Fitting a Two-Helix Minibinder to a CinA Domain

The surface covered by the binder was a stretch of largely nonpolar side chains, contributed mostly by helices and bordered by loops and charged residues. It belonged to a CinA C-terminal domain-containing protein from Gordonia. All structures and binding effects described here were predicted, and none was measured.

Target sequence: MAGRAARRIAVAESLTGGSLAAALARGPDASEWFCGGVVAYQSHVKYRLLDVPDGPVVSQAAASAMATRTASLFDADLVIAVTGEAGPQPQEDVSPGTVWFGVYDRTVVSTFGHEFGGSPDDVVEKTVAQVLQTFRDTLAAIGPADV

Starting binder, 75 residues: NEEEEEEEASSEVVREKFEDFMNAFSRLMRRLRRRDEREEEEGETEEEEEEEAEEARALLEEAIRAADELLAAMQ

The predicted pose of the binder on its target:
């Protein structure tokens, strides 16, 4: 079954405050494919619950840890994790609008970052849009034999 | 006022596209689960596997299209 498409979905949120999980939960028959989500808004929750290493929580390492740990907690095949600084003030020497994304897909973990512009609300909206883009890209990467 | 009406109309379009995407995504996820269950059962022919794979690919393409439409509406 190598290369099977992901079918158990979870999310790990920080700046989005639960809006990703809420959106997914409203999907038809979500109980068949949506495991749930975690909102780790404060740094200590990321350290304690999601095994983020001590240190910066808006970082590649934090996003990776959040995705990996959430996959384990929920027995999920696909996790998207987001950790970022919506602003308006910088934190941890990170520019406002910096968001790191962690993607756990089966046994593979990848990360990427963006620096979004605009108000804190704009940064959150752009983060949600990027999560949707990431879901779309994950679907597009499914090979014909794996569907 | 006119600005509020335009924002409500745009939000309604996004909501409609979100529902479209979630419907397509759910159908795809359920189909993939059903395929895994059938692969564990004996008796599948090569012809049956090809037909099911084509149906799954169509659902996948629909989900991708719905995601693209939703992303466009959010811009």
């Amino acid at each position: 079954m190598a290369g099977r498409a992901a079918r158990r979905i979870a999310v790990a949120e920080s700046l989005t405050g639960g809006s990703l999980a809420a959106a997914l939960a409203r999907g038809p028959d979500a109980s068949e494919w949506f495991c749930g989500g975690v909102v780790a808004y404060q740094s200590h929750v990321k350290y304690r619950l999601l095994d983020v290493p001590d240190g910066p929580v808006v970082s590649q390492a934090a996003a990776s840890a959040m995705a990996t740990r959430t996959a384990s907690l929920f027995d999920a095949d696909l996790v998207i994790a987001v950790t970022g600084e919506a602003g308006p003030q910088p934190q941890e020497d990170v520019s406002p609008g910096t968001v790191w994304f962690g993607v756990y897909d089966r046994t593979v973990v990848s990360t990427f970052g963006h620096e979004f512009g605009g108000s804190p609300d704009d940064v959150v909206e752009k983060t949600v849009a990027q999560v949707l883009q990431t879901f779309r890209d994950t679907l597009a990467a499914i090979g014909p034999a794996d569907v | 006022n006119e600005e509020e009406e335009e924002e409500e109309a745009s939000s309604e379009v996004v909501r409609e596209k979100f529902e479209d995407f979630m419907n397509a995504f759910s159908r795809l996820m359920r189909r993939l689960r059903r395929r895994d269950e059938r692969e564990e059962e004996e008796g599948e022919t090569e012809e049956e596997e090809e037909e099911e794979a084509e149906e799954a690919r169509a659902l996948l393409e629909e989900a991708i299209r719905a995601a693209d439409e939703l992303l466009a509406a959010m811009q």

The binder's first helix laid Phe18, Met22, Phe25 and Met29 across a patch that included target Ala23, Leu24 and Trp33. Its second helix followed the target from Ala129 to the terminal Val147. Each candidate carried one change and was compared with the running best, initially the starting design.

The first candidate, Ala56Ile, enlarged a second-helix residue that rested against target Val147. Once this change was made, the predicted interaction was preserved much as in the running best. Isoleucine found no new partner, and binder Asp36 lost its salt bridge to target Arg7. The added bulk apparently offered little, and alanine was kept.

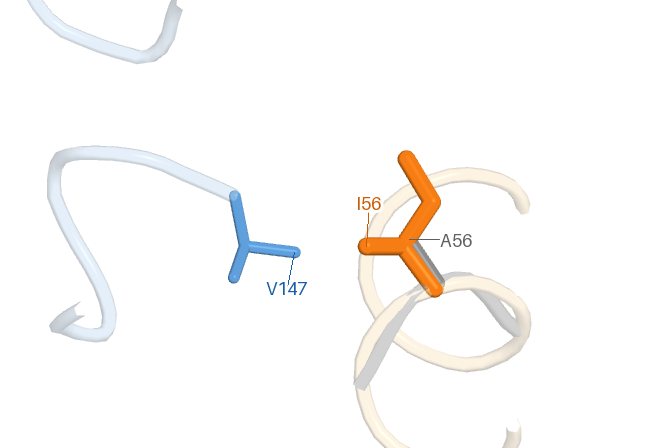
Ala56Ile beside target Val147, with the old side chain gray, the new one orange and target residues blue. Dashes in these pictures mark polar contacts in a single prediction; some don't hold up in repeat predictions, and the text doesn't count them.

Ser26Gly removed a first-helix side chain that touched target Pro28 and hydrogen-bonded to its backbone. In terms of predicted binding, this was a step backward from the running best. Glycine only grazed target Pro28 and Trp33, while binder Met22 traded target Gly27 and Trp33 for Ala23. In this setting, new contacts elsewhere seemingly failed to repay the lost hydrogen bond and packing. Serine stayed.

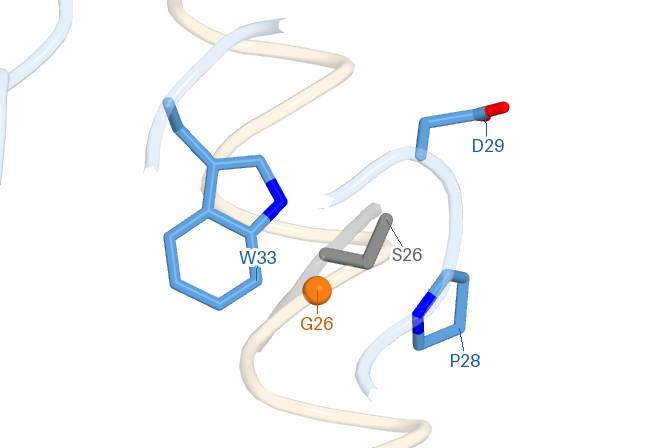
Ser26Gly with target Pro28, Asp29 and Trp33.

Leu70Lys put a charged residue where the second helix met target Leu132. The change greatly weakened computed binding, and the binder could no longer be placed reliably. A likely cause was the loss of leucine's fit, compounded by the cost of holding a charge against a nonpolar surface.

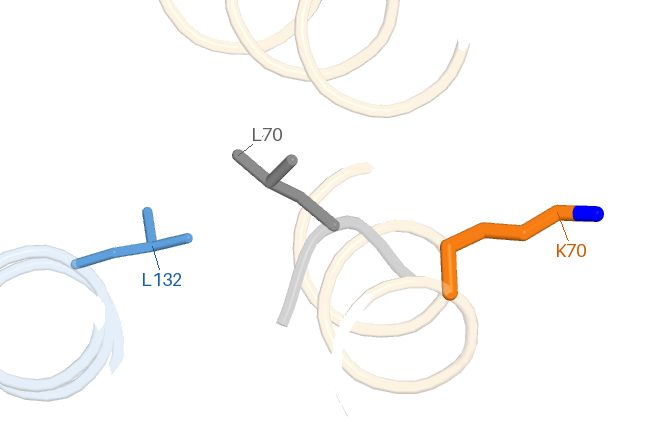
Leu70Lys near target Leu132, with the variant laid onto the earlier design's pose.

Met22Ile altered a first-helix residue lying against target Leu24, Gly27 and Trp33. Predicted binding by this variant surpassed that of the running best. Isoleucine kept Leu24 and Gly27 but gave up Trp33, while binder Phe18, Asn23 and Phe25 gained contacts with target Leu132, Pro28 and Phe135, respectively. The shorter, less flexible side chain may have let its neighbors settle closer. Met22Ile was carried forward in the new running best.

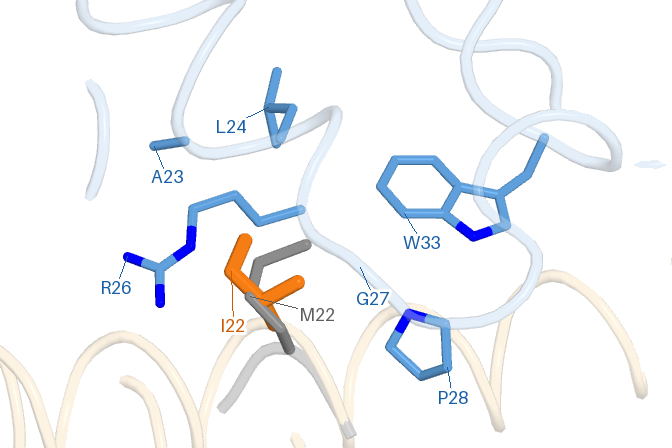
Met22Ile among target Ala23, Leu24, Gly27, Pro28 and Trp33.

Leu71Ala trimmed a second-helix side chain that spanned target Ala129, Leu132 and Gln133. With this change, the modelled interaction was severely undermined, and no dependable arrangement of the complex emerged. Alanine's lone methyl group was probably too short to cover that part of the target helix.

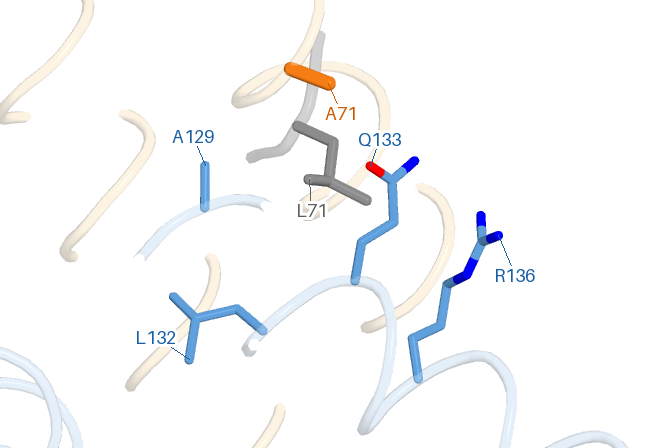
Leu71Ala facing target Ala129, Leu132, Gln133 and Arg136.

Ile64Phe introduced an aromatic ring where the second helix touched target Leu139 and Ala140. For predicted binding, it was a large step backward, and the binder's position became uncertain. Both side chains are hydrophobic, so the likelier difficulty was fitting a broad, rigid ring between closely opposed helices.

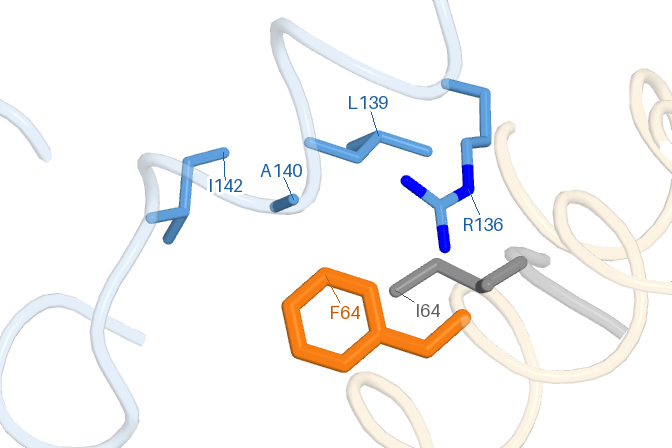
Ile64Phe with target Arg136, Leu139, Ala140 and Ile142.

Leu28Asp replaced a first-helix residue that only brushed target Leu139. It sharply weakened predicted binding and left no trustworthy model of the complex. So slight a contact did not explain the loss. Aspartate may have brought charge into a nonpolar region or destabilized the binder, since it forms helices less readily than leucine.

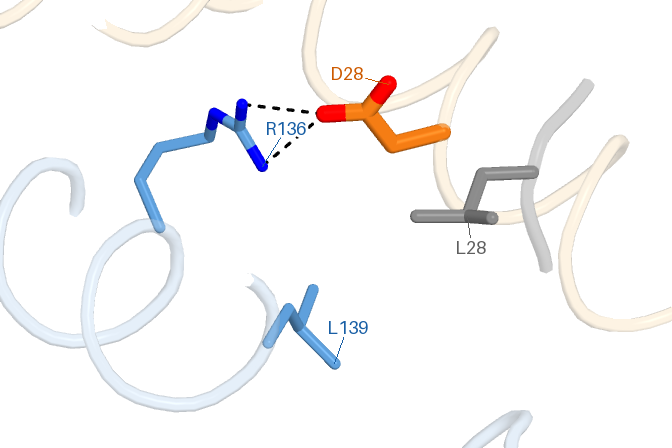
Leu28Asp near target Arg136 and Leu139.

Phe18Leu removed a first-helix ring that bridged target Ala23, Val128 and Leu132. Computed binding by the variant trailed far behind that of the running best. Leucine reached only Ala23, which suggested that the ring's value lay in spanning two parts of the target at once.

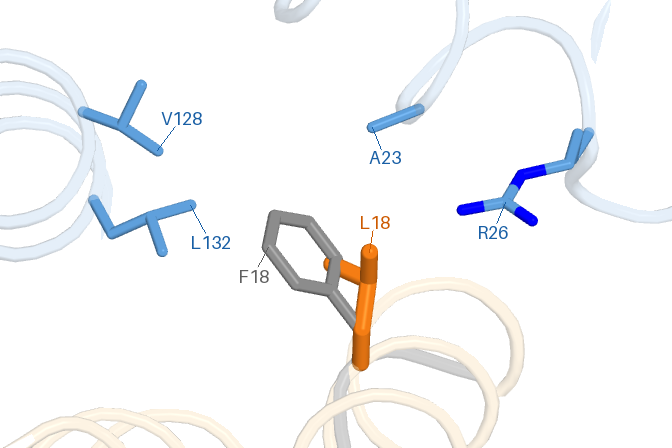
Phe18Leu among target Ala23, Arg26, Val128 and Leu132.

Leu60Tyr enlarged a second-helix residue nestled against target Leu139, Ile142 and Val147. Once tyrosine was in place, the predicted interaction was badly undermined. It hydrogen-bonded to the backbone of Leu139 and reached target Gly143 and Pro144, but lost Ile142. Binder Phe25 and Met29 also parted from target Phe135 and Ile9, respectively, so accommodating the ring may have unseated the first helix.

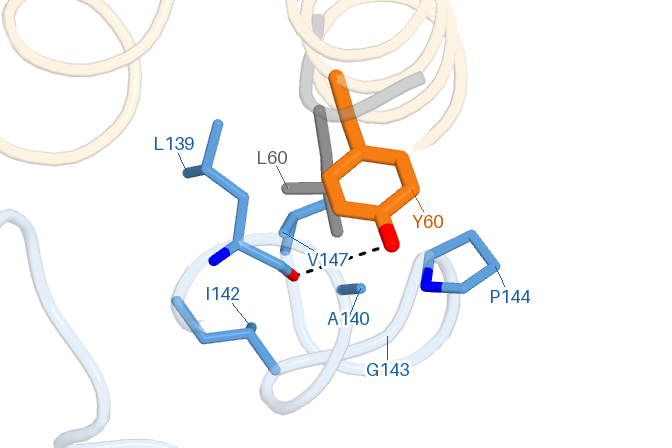
Leu60Tyr with target Leu139, Ile142, Gly143, Pro144 and Val147.

Leu70Ile exchanged the leucine beside target Leu132 for its isomer. In terms of modelled binding, this was a major setback. Isoleucine still touched Leu132, but binder Met74 no longer did, and binder Leu60 lost target Val147. Taken with the lysine result, this suggested that the position depended on leucine's shape as well as its nonpolar character.

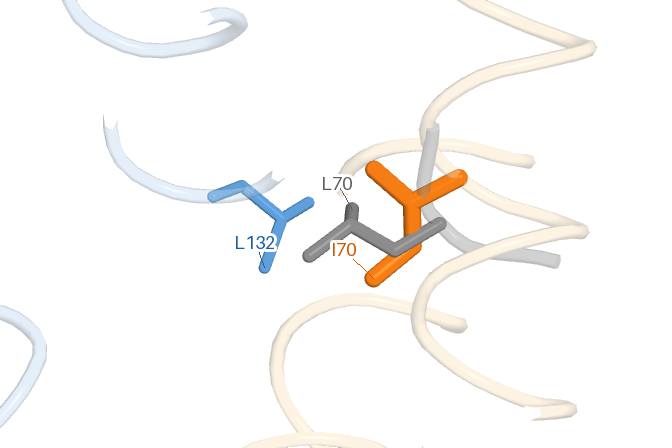
Leu70Ile beside target Leu132.

Leu32Val shortened a first-helix residue in contact with target Val147. The change weakened predicted binding by a wide margin. Valine kept Val147 and added target Arg7, so its own contacts did not account for the result. The effect may have been indirect, as binder Arg30 lost its salt bridge to target Glu32 and binder Leu60 drew away from target Ile142.

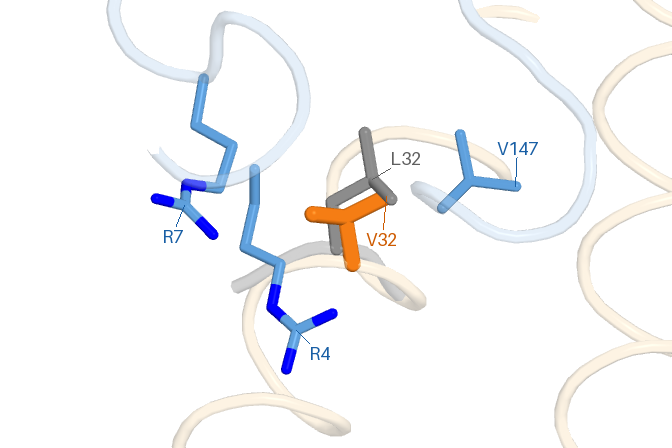
Leu32Val with target Arg4, Arg7 and Val147.

Asp68Ser removed the second-helix carboxylate that formed a salt bridge with target Arg136. Predicted binding fell far short of that of the running best, and the variant had no well-defined placement. A short, neutral serine cannot replace an ion pair, which may have helped hold the helix in register.

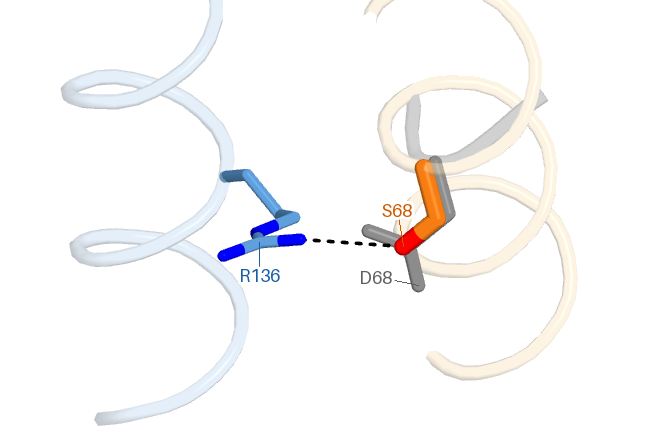
Asp68Ser opposite target Arg136.

Met74Phe placed a ring near the binder's C terminus, where methionine touched target Ala129 and Leu132. Once this change was made, the computed interaction was greatly weakened. Phenylalanine kept both partners and added target Glu125, but binder Met29 lost target Ile9, and the salt bridge from binder Arg30 to target Glu32 broke. The local contacts gave no clear explanation, though a rigid ring might have shifted the whole binder.

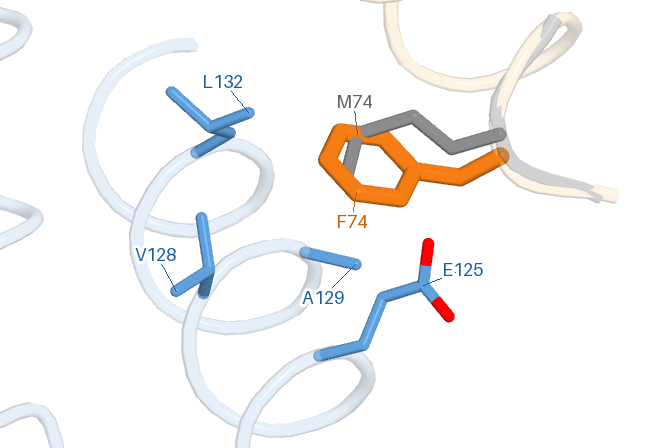
Met74Phe with target Glu125, Val128, Ala129 and Leu132.

Arg30Phe replaced a first-helix arginine that formed salt bridges with target Asp29 and Glu32. For predicted binding, it was neither a clear gain nor a clear loss. The ring lay against both acidic residues, suggesting that these ion pairs were dispensable or that packing could replace them. The broken Glu32 bridge in earlier candidates was therefore unlikely to explain their losses alone. Arginine was retained.

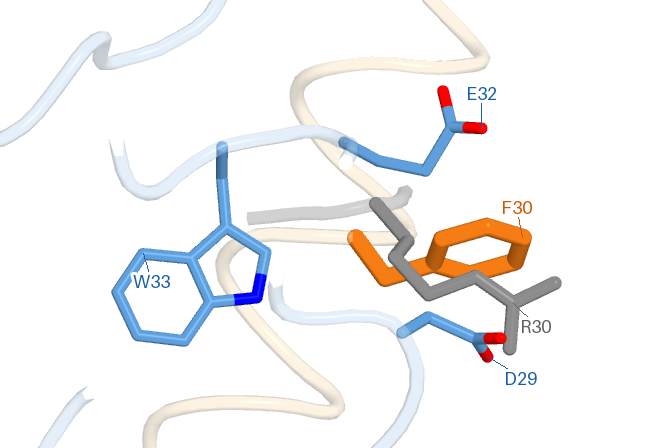
Arg30Phe near target Asp29, Glu32 and Trp33.

Phe21Leu reduced a first-helix side chain that leaned on target Leu132. It weakened modelled binding severely, and no reliable bound structure was obtained. Leucine presumably could not fill the space that the ring had occupied.

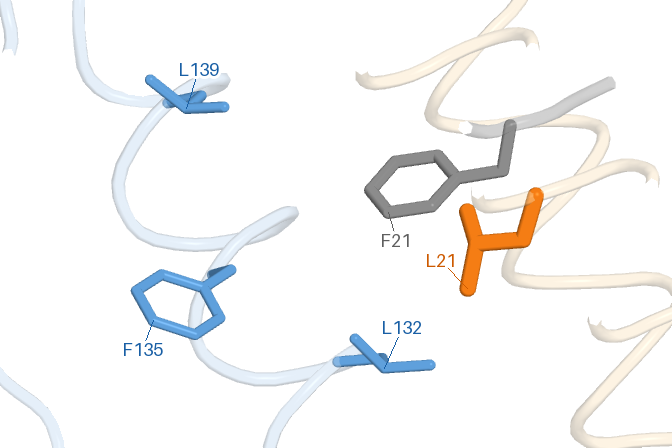
Phe21Leu with target Leu132, Phe135 and Leu139.

Ser26Gly came up again, now in a binder carrying Ile22. Here serine touched and hydrogen-bonded to both target Trp33 and the backbone of target Pro28. Predicted binding by the variant surpassed that of the running best. Glycine again made only glancing contact, but binder Phe25 gained target Leu24, and binder Arg34 formed salt bridges with target Asp29 and Glu32 as Arg30 released Glu32. Removing the side chain may have allowed a repositioning that paid off beside Ile22 but not beside Met22. The change was kept.

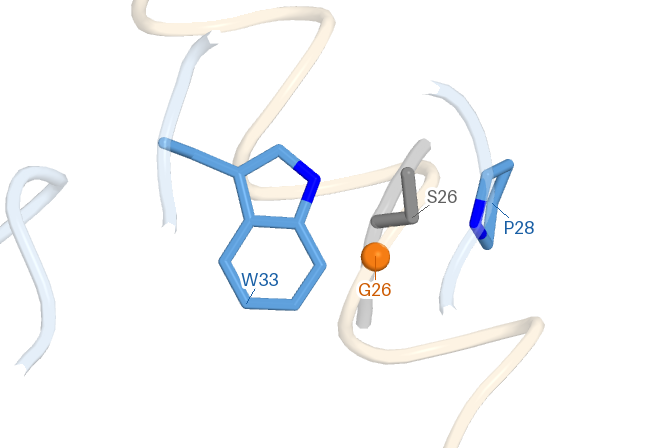
Ser26Gly beside target Pro28 and Trp33.

The best design overall thus combined Met22Ile and Ser26Gly. It was predicted to bind far better than the starting design, and its interface was modelled with confidence.

Final binder: NEEEEEEEASSEVVREKFEDFINAFGRLMRRLRRRDEREEEEGETEEEEEEEAEEARALLEEAIRAADELLAAMQ

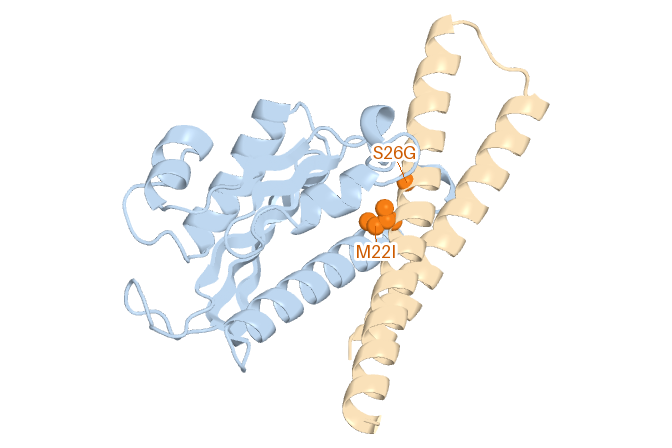
The whole final complex, with the target pale blue, the binder pale orange and the Met22Ile and Ser26Gly changes marked by orange spheres.

Against this target, the predictions favored a nonpolar face of closely matched shapes. Binder Phe18, Phe21, Leu70, Leu71 and Met74 gathered around target Leu132, with rings preferred at 18 and 21, leucines at 70 and 71, and flexible methionine at 74. Toward target Leu139 and Val147, the preference was for aliphatic Leu32, Leu60 and Ile64 on the binder, with nonpolar Leu28 nearby. Binder Phe25 and Met29 covered target Ile9 and Trp33, although neither was varied. Among the binder's charges, the acid at 68 opposite target Arg136 mattered, whereas Arg30 was replaceable.

The predictions also favored compact binder residues beside the target segment from Ala23 to Pro28, namely isoleucine at 22 and, only once that was present, glycine at 26. They disfavored charge at 28 or 70, rings at 60, 64 or 74, smaller side chains at 18, 21, 32 or 71, and even a shift in branching at 70.